Scientist: The target is a bacterial DUF5615 domain-containing protein: MNYQKLDAGLAIALNEIENPEEPSLVVFVHTNSPLDADKITFLESFGITGVTEGKDIFTATLSVNAISELSQQPWVQYLKLSQKLRLINR

The starting antibody Fv is: VH: EVQLVQSGAEVKKPGESLKISCKGSGYTFTDHYIGWVRQMPGKGLEWMGMIDPDSGDTYYSEKFKVQVTISADKSISTAYLQWSSLKASDTAMYYCARVGSKSPIELDYWGQGTLVTVSS VL: DIVMTQTPLSLSVTPGQPASISCRSSQSLLNPIGRNLLHWYLQKPGQSPQLLIYEASNRASGVPDRFSGSGSGTDFTLKISRVEAEDVGVYYCMQARRTPYTFGQGTKVEIK

Colleague: Every structure and effect we discuss comes from a computed prediction, not from a measurement.

Scientist: Numbering sequentially along the heavy chain (HC) and light chain (LC), the first round makes HC Tyr33Arg and HC Pro53Ser. What happens?

Colleague: HC Tyr33, in CDR-H1, rests against target Ala8 and hydrogen-bonds to the backbone of target Gly9. HC Pro53, in CDR-H2, has no lasting contact. The variant is expected to be a much weaker binder, and it cannot be placed reliably. Arginine may suit this small, nonpolar patch poorly, though either substitution could be responsible.

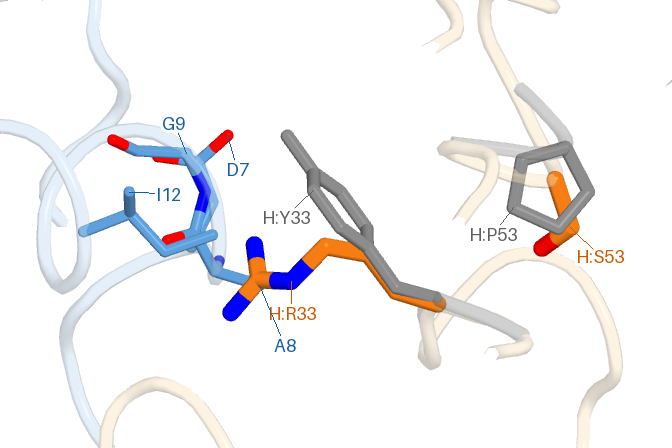
HC Tyr33Arg and Pro53Ser overlaid on the earlier pose, with old side chains gray, new ones orange, and target Asp7, Ala8, Gly9 and Ile12 blue. The close-ups each come from a single predicted structure, whose polar contacts are dashed; the discussion ignores those that don't recur across predictions.

Scientist: What about HC Tyr33Gln with HC Tyr59Trp?

Colleague: This replaces the same tyrosine beside target Ala8, plus one in CDR-H2 with no consistent contact. Predicted binding is about the same. HC Gln33 still meets target Ala8 but lacks the hydrogen bond, while HC Trp59 covers target Ala8, Gly9 and Ile12. The larger ring may offset the loss. Neither is kept.

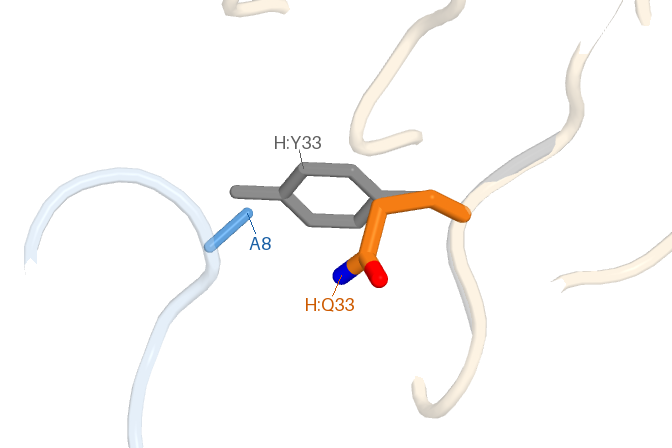
HC Tyr33Gln beside target Ala8, with the old binder overlaid on the new pose.

Scientist: And HC Lys102Trp, in CDR-H3?

Colleague: The lysine only grazes target Tyr3 and Gln4. The substitution is expected neither to help nor to hurt, so the baseline stays. Tryptophan merely brushes target Tyr3, apparently burying little of its ring.

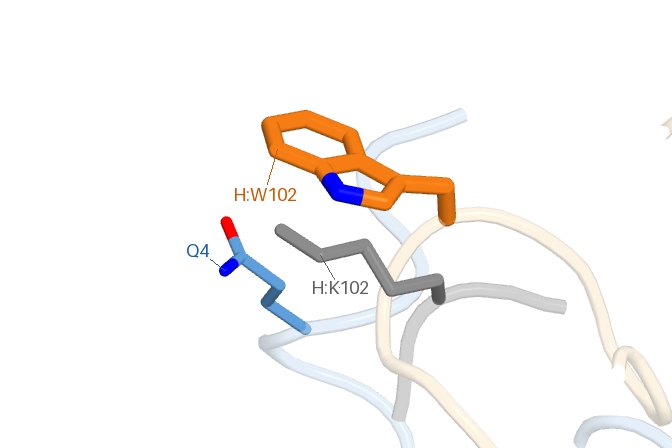
HC Lys102Trp near target Gln4.

Scientist: What does HC Thr58Glu do?

Colleague: This CDR-H2 threonine lightly touches target Arg90. Expected binding is essentially unchanged, and the substitution is dropped. Glutamate could in principle pair with arginine, but here it finds no steady partner.

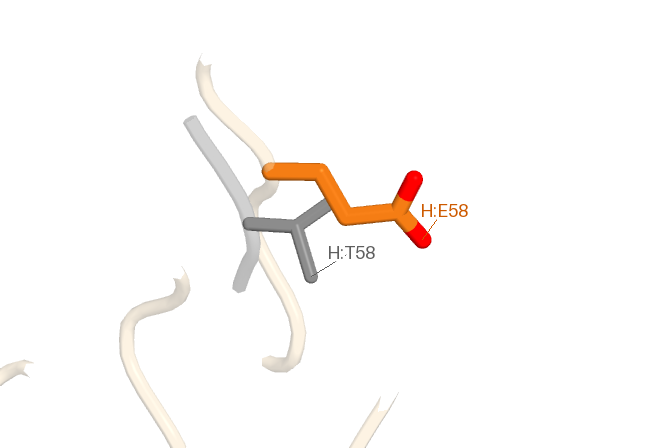
HC Thr58Glu, with no target residue close enough to draw.

Scientist: How about HC Pro104Phe with LC Leu37Tyr?

Colleague: HC Pro104, in CDR-H3, lies against target Tyr3 and Ala11, and LC Leu37, in CDR-L1, just reaches target Asn15. Together the substitutions are expected to hurt greatly. No dependable pose emerges. Two bulky rings may crowd the target's helix, but their effects cannot be separated.

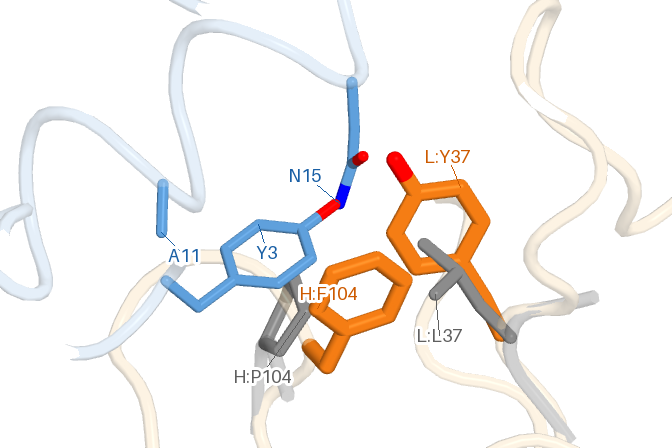
HC Pro104Phe and LC Leu37Tyr overlaid on the earlier pose, near target Tyr3, Ala11 and Asn15.

Scientist: What comes of HC Ser103Lys with LC Thr99His?

Colleague: HC Ser103, in CDR-H3, skims target Tyr3, and LC Thr99, in CDR-L3, skims target Glu16. This variant is expected to be a stronger binder and becomes the baseline. HC Lys103 hydrogen-bonds to the backbone of target Tyr3 and Leu6 and leans on target Ala11, while LC His99 makes a backbone hydrogen bond with target Glu16. LC Pro32 also gains target Pro20 and Val64, although HC Pro104 loses its packing. Turning marginal contacts into hydrogen bonds probably helps, but neither substitution can take sole credit.

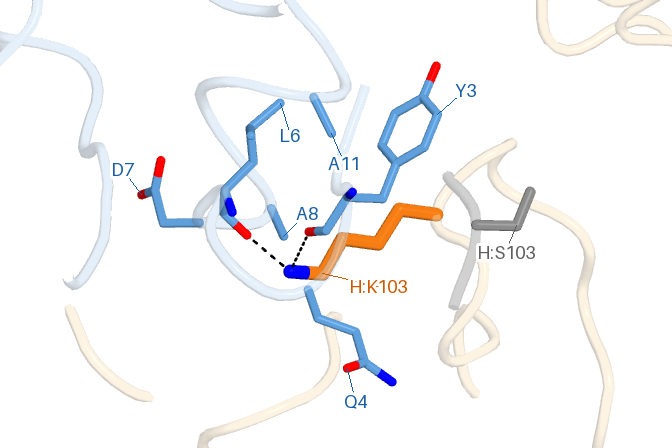
HC Ser103Lys among target Tyr3, Gln4, Leu6, Asp7, Ala8 and Ala11.

Scientist: From there, what about HC Lys103Gln and LC Arg98Lys?

Colleague: HC Lys103 holds those backbone bonds. LC Arg98, in CDR-L3, lies along target Glu16, bonds to its backbone and forms a salt bridge with target Glu18. The pair is expected to hurt. HC Gln103 only rests on target Tyr3, and LC Lys98 retains just the salt bridge. Shorter, neutral glutamine may engage backbone carbonyls less well than lysine, though both positions lose bonds.

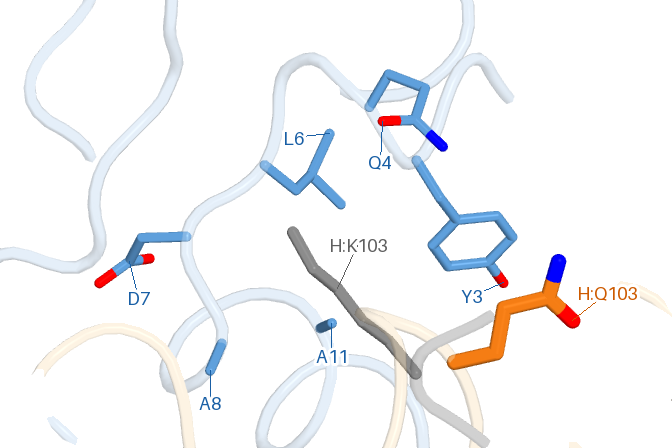
HC Lys103Gln near target Tyr3, Leu6 and Ala11.

Scientist: And HC Lys102Gln with LC Arg97His?

Colleague: HC Lys102 hardly reaches target Tyr3. LC Arg97, in CDR-L3, bonds to the backbone of target Asn15 and Ile17, contacts target Glu16 and pairs with target Glu18. A weaker binder is expected. HC Gln102 has no stable contact, and LC His97 only grazes target Asn15 and Glu16. Losing arginine's reach and charge is the likelier cause.

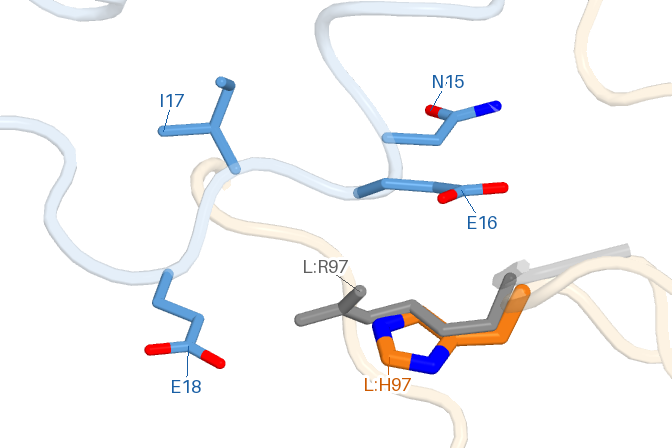
LC Arg97His beside target Asn15, Glu16, Ile17 and Glu18.

Scientist: The next round combines HC Tyr33Arg and LC Pro32Asp. How does it fare?

Colleague: HC Tyr33 contacts target Ala8, Gly9 and Ile12, while LC Pro32, in CDR-L1, nestles among target Leu14, Asn15, Ile17, Pro20 and Val64. These substitutions are expected to hurt badly, and the binder has no reliable placement. Each puts a charge against a largely nonpolar surface, where shedding water is probably costly.

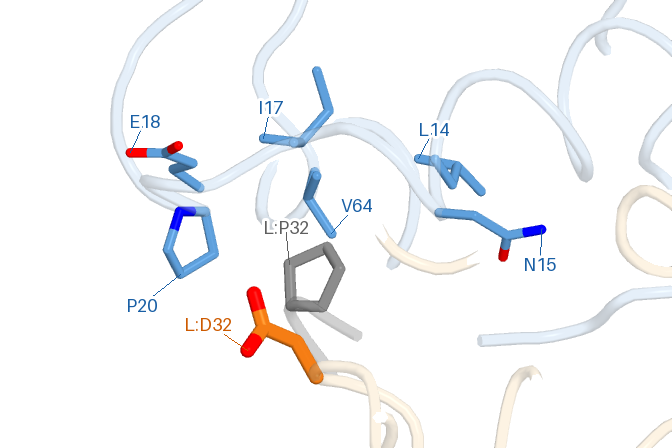
LC Pro32Asp with target Leu14, Asn15, Ile17, Glu18, Pro20 and Val64.

Scientist: What about HC Pro104Ser with LC Arg98Lys?

Colleague: HC Pro104 now only brushes target Asn15, and LC Arg98 engages target Glu16 and Glu18. The combination is expected to help, and both substitutions enter the baseline. HC Ser104 remains a faint contact, LC Lys98 keeps the salt bridge, and HC Lys103 gains a backbone hydrogen bond with target Asn15. HC Tyr33 and LC Asn31 each lose a hydrogen bond, but HC Asp52 no longer sits near the like charge of target Asp7. Since LC Arg98Lys also appears in a variant predicted to be weaker, removing proline may be what matters, perhaps by letting CDR-H3 settle differently. No round isolates that.

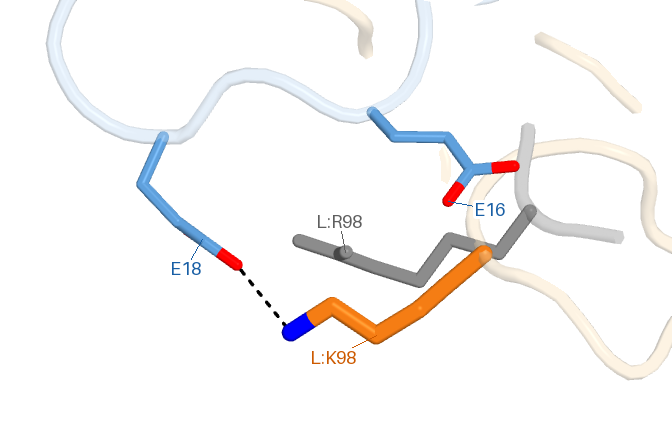
LC Arg98Lys beside target Glu16 and Glu18.

Scientist: What follows from LC Arg97Lys and LC Lys98Asn?

Colleague: Both old residues pair with target Glu18, and LC Arg97 also bonds to the backbone of target Asn15, Glu16 and Ile17. Predicted binding holds roughly level, so the baseline stands. LC Lys97 preserves the salt bridge and the bond to target Asn15, LC Asn98 grazes target Glu16, and LC His99 gains a bond to that glutamate. One positive charge here may be enough.

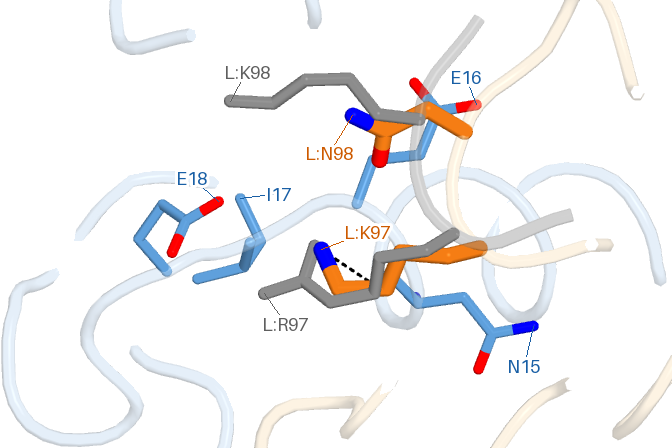
LC Arg97Lys and Lys98Asn with target Asn15, Glu16, Ile17 and Glu18.

Scientist: And HC Lys103Gly with LC Arg97Phe?

Colleague: HC Lys103 engages target Tyr3, Leu6, Ala11 and Asn15, and LC Arg97 holds target Asn15 through Glu18. This is expected to be a far weaker binder. The pose shifts, with HC Gly103 scarcely reaching target Tyr3. LC Phe97 lies against target Asn15 and makes a backbone bond there, but has no salt bridge. Removing two polar anchors at once probably explains the drop.

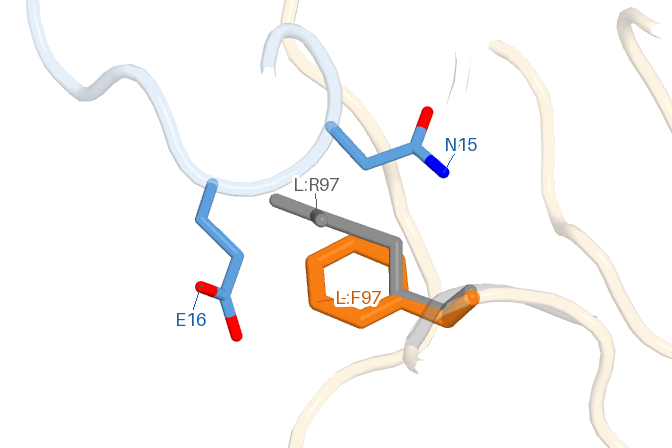
LC Arg97Phe near target Asn15 and Glu16, with the old binder overlaid on the new pose.

Scientist: How do LC Pro32Tyr and LC Lys98Asn do?

Colleague: LC Pro32 sits against target Asn15, Ile17, Pro20 and Val64, and LC Lys98 pairs with target Glu18. The change is expected to hurt. The binder moves: LC Tyr32 bonds to target Tyr3 and touches target Leu14 and Val64, while LC Asn98 rests on target Glu16. Because that asparagine is tolerated in another pairing, I suspect tyrosine is too large for proline's niche.

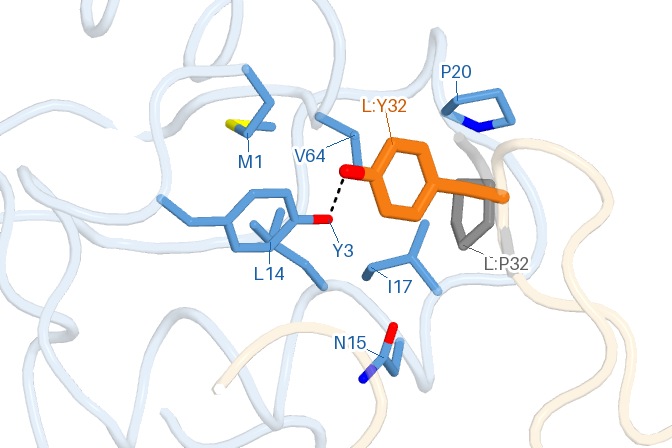
LC Pro32Tyr among target Tyr3, Leu14, Asn15, Ile17, Pro20 and Val64.

Scientist: What about HC Tyr33Arg with HC Lys103Gly?

Colleague: HC Tyr33 covers target Ala8, Gly9 and Ile12, and HC Lys103 bonds to target Tyr3, Leu6 and Asn15. A weaker binder is expected, though with some doubt. HC Arg33 keeps only target Ala8, and HC Gly103 only the backbone bond with target Asn15, which needs no side chain. The lost packing and bonds could both contribute.

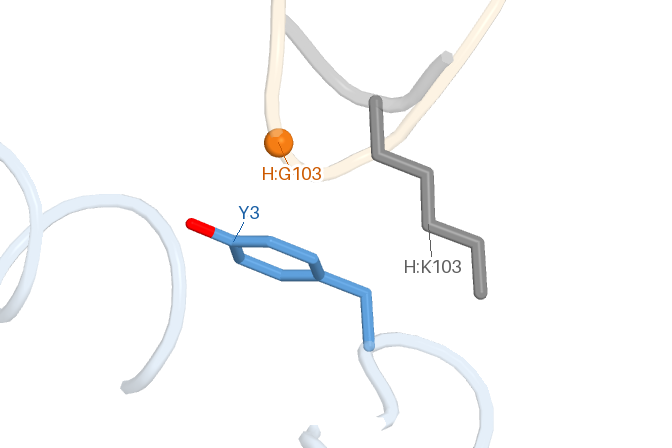
HC Lys103Gly near target Tyr3, with the old binder overlaid on the new pose.

Scientist: And LC Arg97Phe alone?

Colleague: It replaces the arginine that holds the target's backbone from Asn15 to Ile17 and pairs with target Glu18. By itself it is expected to hurt severely, leaving no trustworthy pose. With lysine tolerated and histidine part of a variant predicted to be weaker, this position seems to need a long, positive side chain.

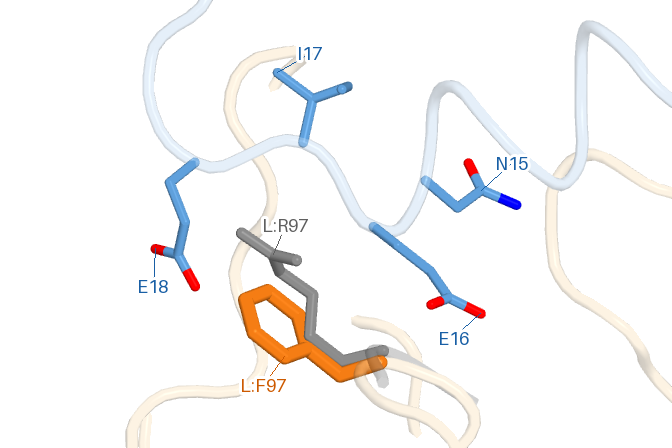
LC Arg97Phe overlaid on the earlier pose, beside target Asn15, Glu16, Ile17 and Glu18.

Scientist: What does HC Ser104Met do?

Colleague: The serine makes only glancing contact with target Asn15. No real change in binding is expected, and serine stays. Methionine reaches target Tyr3, but the contact may only repay the cost of ordering a flexible side chain.

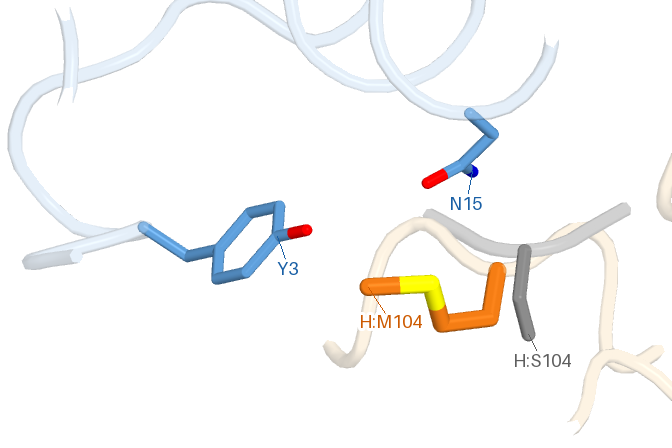
HC Ser104Met near target Tyr3 and Asn15.

Scientist: And LC Asn31Leu?

Colleague: This CDR-L1 asparagine lies against target Asn15 and hydrogen-bonds to it. The variant is expected to be a much weaker binder. Leucine still touches target Asn15, but the bond disappears and the binder shifts. The two side chains are similar in size, so the polar amide probably matters.

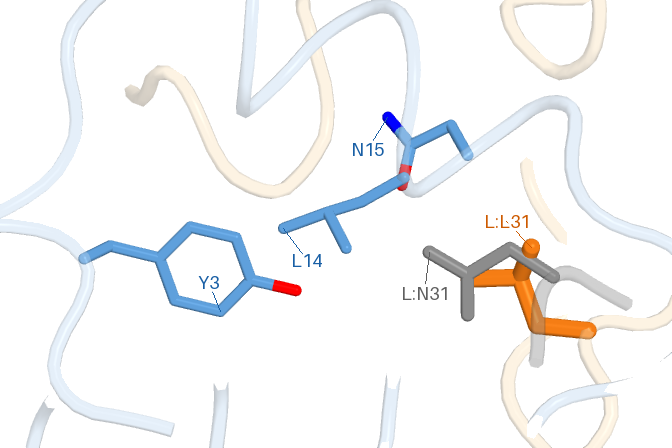
LC Asn31Leu beside target Tyr3, Leu14 and Asn15.

Scientist: What about HC Met50Leu?

Colleague: This CDR-H2 methionine just brushes target Ile12. The substitution is expected to help and joins the baseline. Leucine settles against target Ile12, while HC Tyr33 and Ile105 lose their contact with it. HC Tyr59 gains target Ala8 and a backbone bond to target Gly9, although HC Asp57 approaches the like charge of target Asp7. Similar rearrangements occur in variants predicted to be weaker, so the fit of the branched leucine is the more plausible reason.

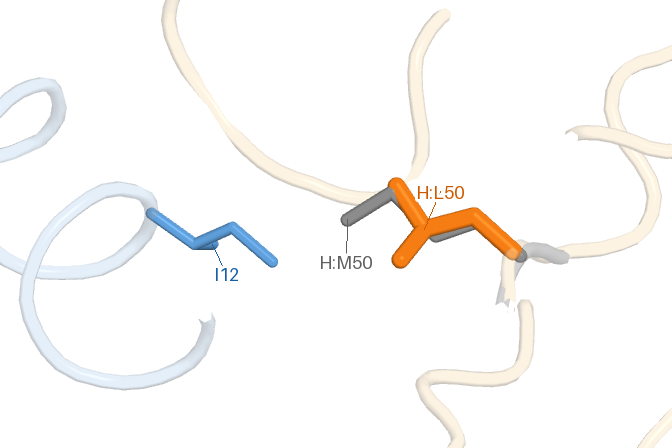
HC Met50Leu beside target Ile12, with the old binder overlaid on the new pose.

Scientist: Which design comes out best overall?

Colleague: The one carrying HC Met50Leu, Ser103Lys and Pro104Ser with LC Arg98Lys and Thr99His. Its interface is confidently predicted, and it is expected to be a far stronger binder than the start.

Its sequence is: VH: EVQLVQSGAEVKKPGESLKISCKGSGYTFTDHYIGWVRQMPGKGLEWMGLIDPDSGDTYYSEKFKVQVTISADKSISTAYLQWSSLKASDTAMYYCARVGSKKSIELDYWGQGTLVTVSS VL: DIVMTQTPLSLSVTPGQPASISCRSSQSLLNPIGRNLLHWYLQKPGQSPQLLIYEASNRASGVPDRFSGSGSGTDFTLKISRVEAEDVGVYYCMQARKHPYTFGQGTKVEIK

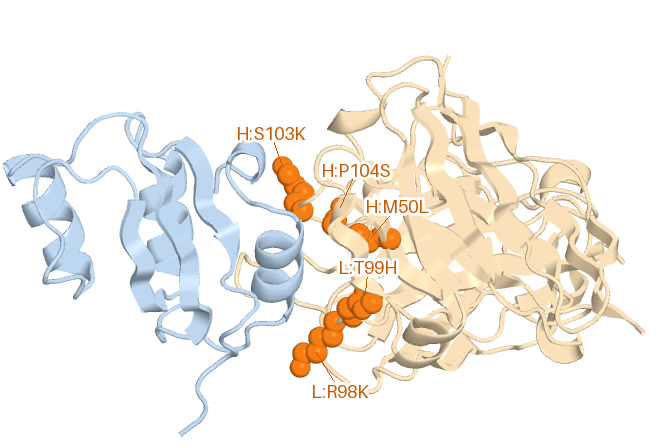
The whole final complex, with the target pale blue, the binder pale orange and side chains that differ from the start as orange spheres.

Scientist: So what does this target want from a binder?

Colleague: The predictions favor polar partners along target Asn15 to Glu18. The clearest cases are a hydrogen-bonding amide at LC 31 and a long, positive side chain at LC 97, supported by LC Lys98 and His99. They also favor compact nonpolar packing, with leucine at HC 50 against target Ile12 and proline at LC 32 beside target Pro20 and Val64. HC Tyr33 and Tyr59 cover target Ala8, while HC Lys102 and Lys103 lie against target Tyr3. Lysine at HC 103 and serine at HC 104 are favored too, though, as with LC Pro32, the evidence comes from paired substitutions.

The predictions argue against hydrophobic replacements at LC 31 or 97. Less directly, they disfavor charge or bulk at LC 32, arginine at HC 33, shortening HC Lys103, and aromatic rings at HC 104 and LC 37 together.